Side-chain changes in a nanobody directed at a DUF4440 protein

The target was a bacterial DUF4440 domain-containing protein with this sequence: MNQSTEAAKIPMRFQEAWNTHDMDAFGRLFHPDATFVNRFGSYWRGVNQIVTGHTGIHATIYRDSTLENDAPDVDTIADNAAILHFWSRLSAGDAHPAGPHQIDTLILAVVTLREGEWRIQALENVTLTNPMTGAVRLRS

The starting nanobody, numbered sequentially along its chain, was: QVQLVESGGALVQPGGSLRLSCAASGFDIKYFEMRWYRQAPGKEREWVAGMQPGSDDTSYEDSVKGRFTISRDDARNTVYLQMNSLKPEDTAVYYCNVIIYMDYWGQGTQVTVSS

None of these nanobodies was made or assayed, so every structure and binding effect is a prediction.

The first mutant combined F32Q, G54V and I100V, and its predicted affinity was far lower than that of the start. The nanobody's Phe32, in CDR1, had rested against target Ile57, while Gly54 in CDR2 and Ile100 in CDR3 had only grazed the target. The mutant could not be placed reliably. Trading a hydrophobic ring for a polar amide may have been costly, but the three effects could not be separated. The start remained the running best.

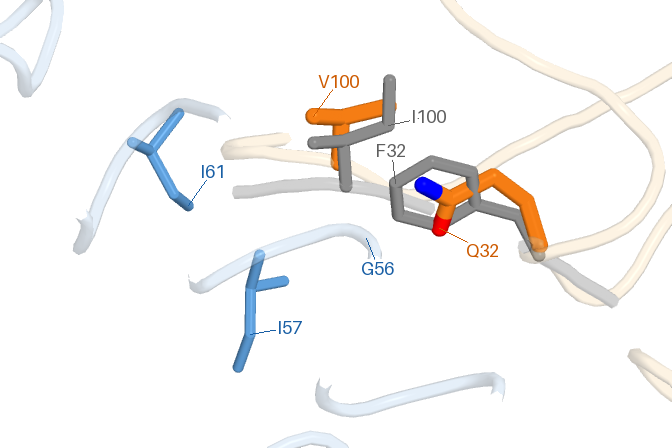
I100V and F32Q overlaid on the earlier pose near target Gly56, Ile57 and Ile61, with old side chains gray, new ones orange and target residues blue. The close-ups each come from a single predicted structure, whose polar contacts are dashed; the text counts only contacts that most of the models share.

Y101R, in CDR3, was far inferior by the score. The tyrosine had lain against target Ile61, His96 and Pro97, and with arginine no dependable binding geometry emerged. These loop residues offer an aliphatic side chain and two rings, which probably suit a flat aromatic face better than a flexible, charged chain.

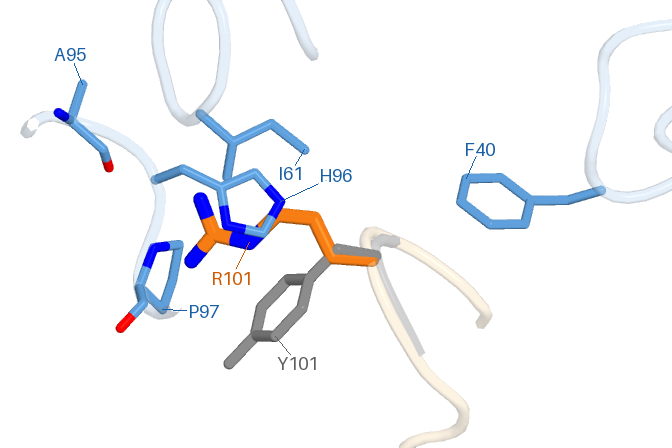
Y101R overlaid on the earlier pose, with target Ile61, His96 and Pro97.

The CDR2 mutation Q52M was computed to be favorable. Glutamine had packed against target Gln49, and methionine kept that contact while also reaching Trp44 on a target strand. Its flexible, nonpolar thioether is well suited to lying against an indole ring, a plausible source of the gain. This mutant became the running best.

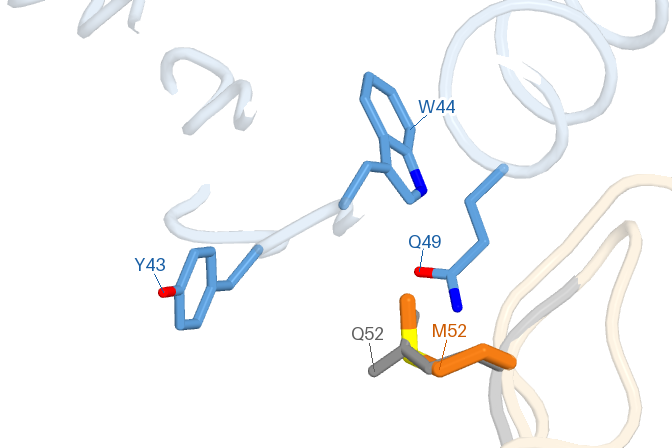
Q52M beside target Tyr43, Trp44 and Gln49.

Together, G54F, I99L and Y101I were expected to hurt greatly. In the running best, the nanobody's Gly54 had only brushed the target and Ile99 had no persistent partner, whereas Tyr101 met target Ile61, His96 and Pro97. No convincing complex was found for the mutant. Losing the tyrosine could explain this, as could putting a bulky ring in place of a loop glycine.

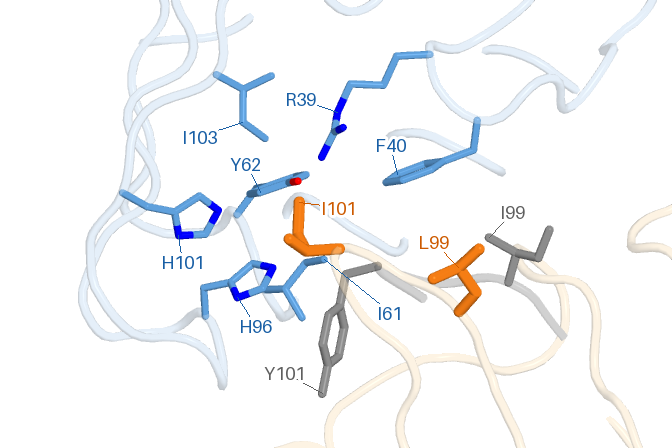
Y101I and I99L with target Phe40, Ile61, Tyr62 and His96.

With Y101V alone, predicted affinity was again much lower, and the nanobody's position became uncertain. Valine is hydrophobic but short and branched, and it probably could not span target Ile61, His96 and Pro97 as tyrosine had. Nonpolar character by itself seemed insufficient here.

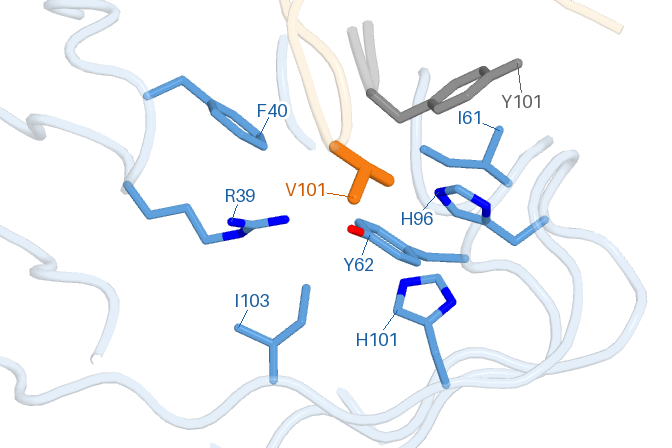
Y101V with target Phe40, Ile61, Tyr62 and His96.

F32I was computed to be strongly unfavorable. In the running best, the nanobody's Phe32 had sat against Gly56 of a target helix, and the mutant had no well-defined placement. A glycine leaves the helix backbone exposed, which may suit a flat ring, although the phenylalanine might instead have been supporting the nanobody's own loops.

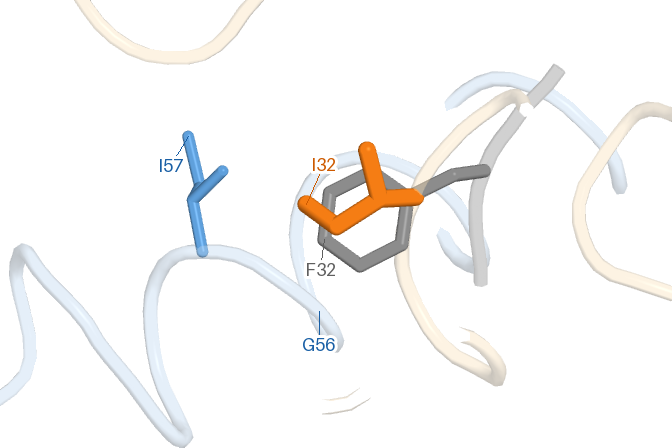
F32I next to target Gly56 and Ile57.

The next mutant carried S55D in CDR2 and was superior by the score. Serine and aspartate both hydrogen-bonded to target Gln49 and packed against it, so the contacts did not explain the difference. A carboxylate may accept that hydrogen bond more strongly, or benefit from the positive charge of nearby target Arg45. Asp55 joined Met52 in the running best.

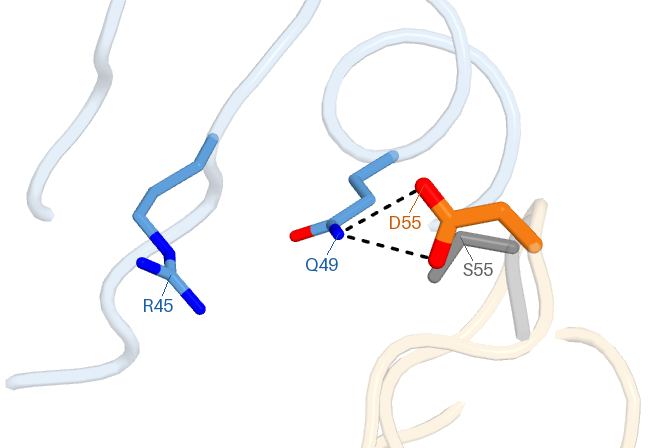
S55D with target Arg45 and Gln49.

Combining F32L, D55E and I100N gave a far lower predicted affinity. The original side chains had touched target Ile57, Gln49 and Ile61, respectively, and no trustworthy arrangement was obtained for their replacements. The mutant removed a ring, lengthened a hydrogen-bonding side chain and made a hydrophobic contact polar, and any of these could have contributed.

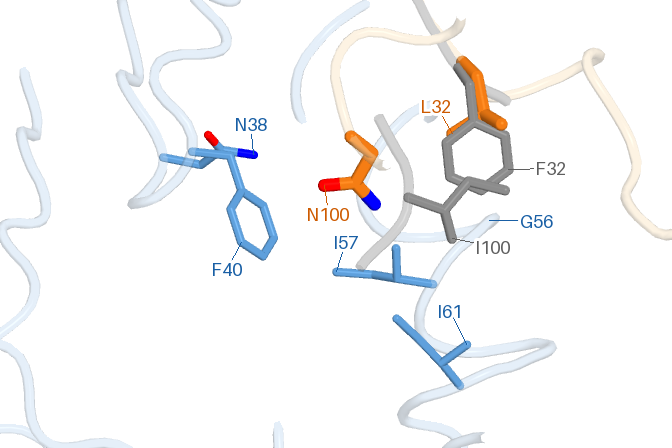
I100N and F32L overlaid on the earlier pose, with target Phe40, Ile57 and Ile61.

Y31Q, in CDR1, was expected to hurt severely. The tyrosine had lain along the target helix over Thr52, Thr55 and Gly56, and with glutamine the binding mode was unresolved. Those small target residues probably form a shallow surface that a broad ring covers better than a slender side chain.

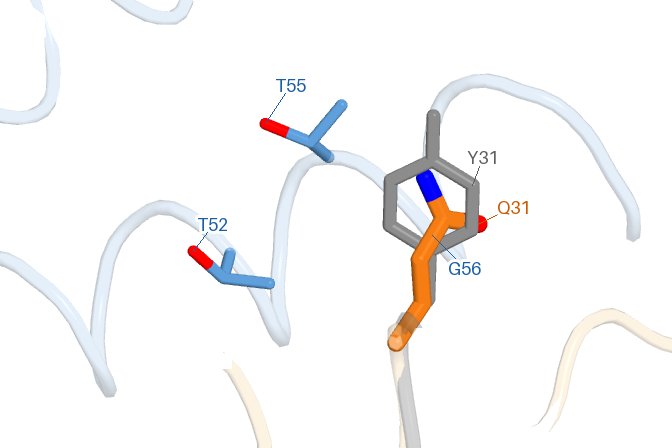
Y31Q beside target Thr52, Thr55 and Gly56.

D55V was far inferior by the score. Valine still packed against target Gln49 and also touched Asn48, but it could not make the hydrogen bond that serine and aspartate had both made. That polar interaction appeared to be worth more than extra packing among the target's amide side chains.

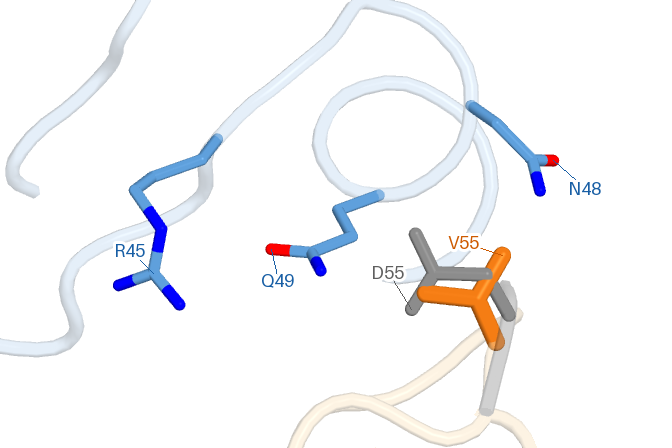
D55V with target Arg45, Asn48 and Gln49.

The triple mutant M52K, I99E and Y101D was computed to be unfavorable. The nanobody's Lys52 kept target Gln49 and hydrogen-bonded to the backbone of target Tyr43, but gave up the contact with Trp44. Glu99 leaned on target Phe40 as isoleucine had, while Asp101 retained target His96 and Pro97 but lost Ile61. The nanobody's Pro53 also gained a contact with target Gly53. The new interactions apparently did not repay the loss of hydrophobic packing, although the complex could evidently be modelled without a ring at position 101.

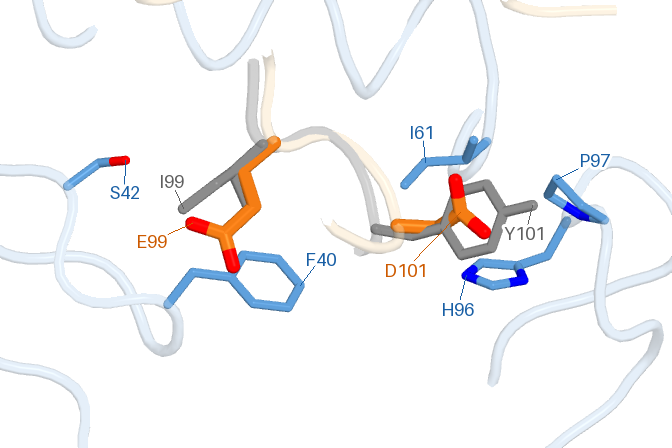
Y101D and I99E with target Phe40, Ile61, His96 and Pro97.

Predicted affinity was much lower for the mutant bearing Y31M, P53T and Y101A. Both tyrosine rings were removed, along with the CDR2 proline that had nestled against target Trp44 and Thr52, and the mutant found no settled position. Proline also stiffens a loop, so shape as well as contact may have suffered, but its share of the loss was unknown.

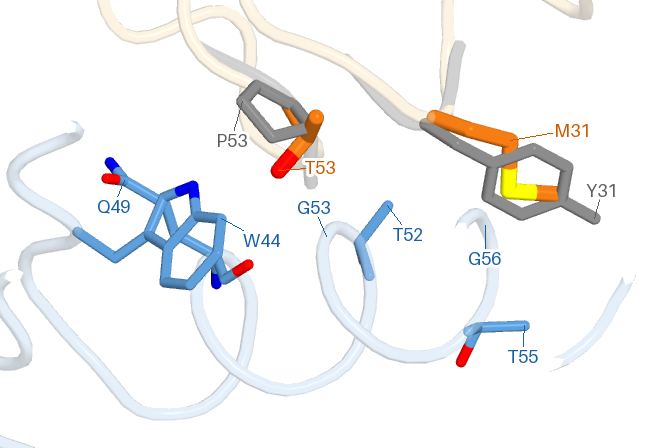
Y31M and P53T overlaid on the earlier pose, with target Trp44, Thr52, Thr55 and Gly56.

Y31R, E33Y and P53I together were computed to be highly unfavorable. The nanobody's Tyr31 and Pro53 had both packed against the target helix, while Glu33 in CDR1 had only skimmed target Ser42. The new contacts could not be assigned with confidence. Given the result for Y31Q, losing the ring at position 31 may have been enough.

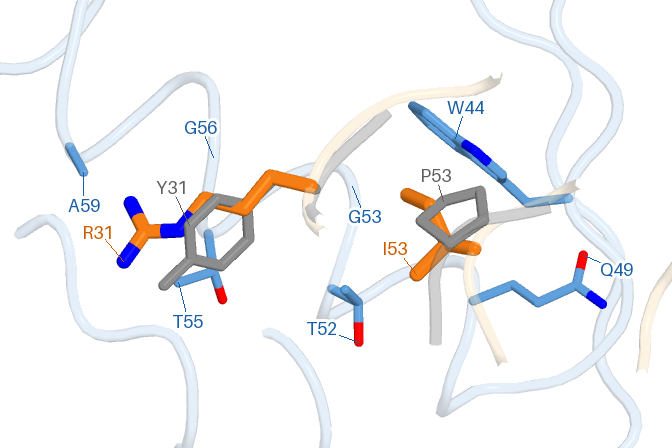
Y31R and P53I overlaid on the earlier pose, with target Trp44, Thr52, Thr55 and Gly56.

Three CDR3 mutations, I100F, Y101W and M102R, were jointly expected to help. Phe100 met target Ile61 as isoleucine had, and Trp101 took over the tyrosine's contacts with target Ile61, His96 and Pro97. Neither methionine nor arginine at position 102 engaged the target consistently, and the nanobody's Phe32 lost its contact with target Ile57. Larger aromatic surfaces may have covered the same patch more fully, though no single mutation could be credited. All three were carried into the running best.

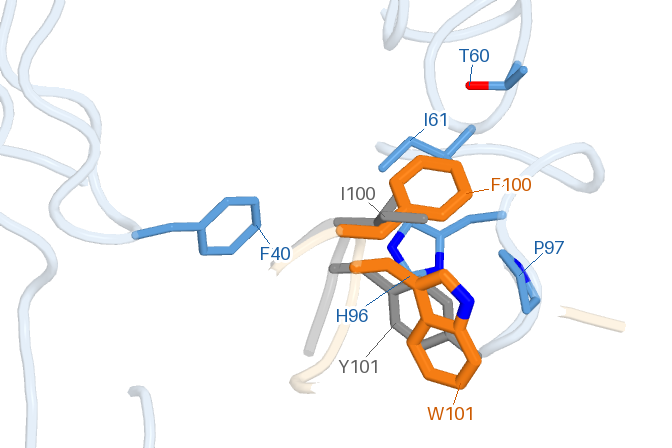
Y101W and I100F with target Phe40, Thr60, Ile61, His96 and Pro97.

W101F was inferior by the score. Phenylalanine touched the same target residues as tryptophan, Ile61, His96 and Pro97, so no lost partner accounted for the decline. The broader indole probably made more extensive contact with them.

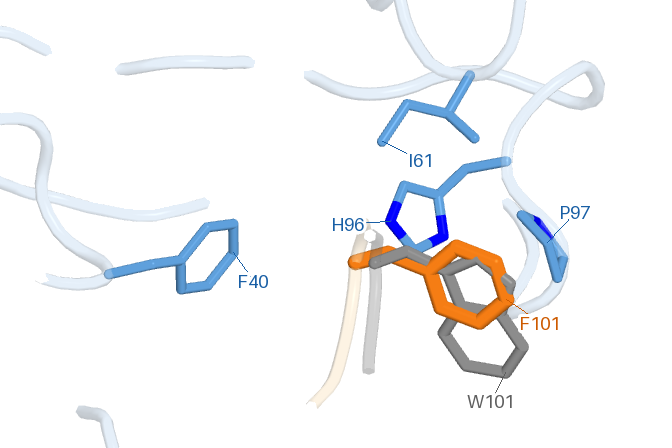
W101F with target Phe40, Ile61, His96 and Pro97.

A mutant with M52Q, F100I and W101G had a far lower predicted affinity. Gln52 kept its contact with target Gln49 but hydrogen-bonded to target Trp44 instead of packing against it. Ile100 and Gly101 made only glancing contact with the target loops around Ile61 and Pro97. The nanobody's Phe32 and Pro53 picked up target Gly56 and Gly53, respectively, which apparently fell well short of replacing the lost packing.

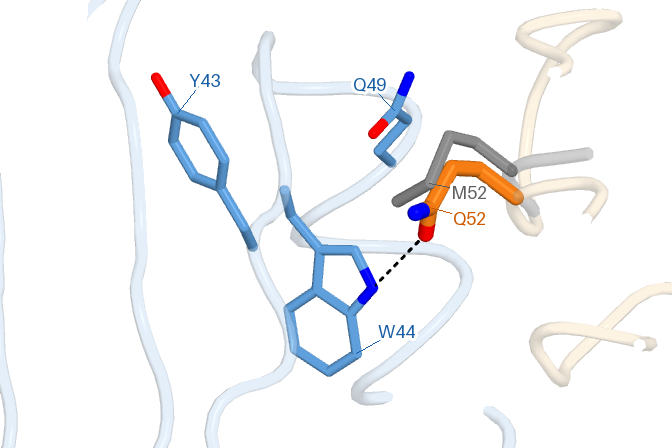
M52Q beside target Tyr43, Trp44 and Gln49.

The best design overall carried Q52M, S55D, I100F, Y101W and M102R. It was far superior to the start by the score, and its interface was predicted with confidence. Its sequence was: QVQLVESGGALVQPGGSLRLSCAASGFDIKYFEMRWYRQAPGKEREWVAGMMPGDDDTSYEDSVKGRFTISRDDARNTVYLQMNSLKPEDTAVYYCNVIFWRDYWGQGTQVTVSS

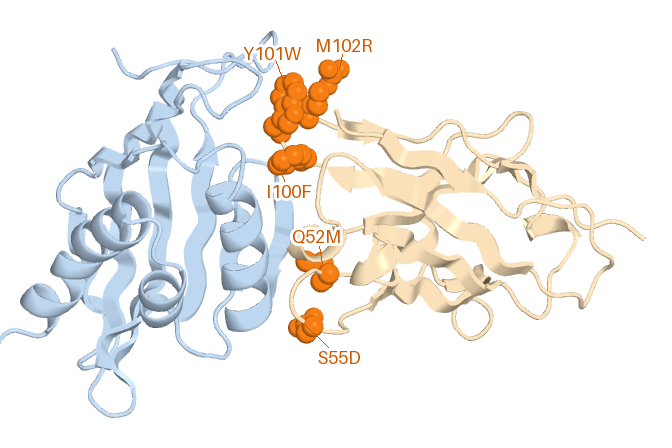
The whole final complex, with the target pale blue, the nanobody pale orange and the side chains that differ from the start as orange spheres.

Against this target, the predictions favored aromatic side chains on two surfaces. The nanobody's Tyr31 covered the target helix at Thr52, Thr55 and Gly56. Position 101 covered target Ile61, His96 and Pro97, with tryptophan preferred to phenylalanine, and beside it Phe100 and Ile99 made hydrophobic contacts with target Ile61 and Phe40, respectively. In CDR2, the favored arrangement set nonpolar Met52 and Pro53 against target Trp44, while Asp55 and Asp57 hydrogen-bonded to target Gln49 and Asp57 also formed a salt bridge with target Arg45.

The predictions argued against replacing the rings at nanobody positions 31 and 101 with nonaromatic side chains, and against giving up the hydrogen bond at position 55. They also favored keeping Phe32, because every mutant that replaced it fared far worse, even though it had no steady target contact in the final complex. The nanobody's Pro53 and Gly54 were changed only alongside other mutations, so the case for preserving them was less certain.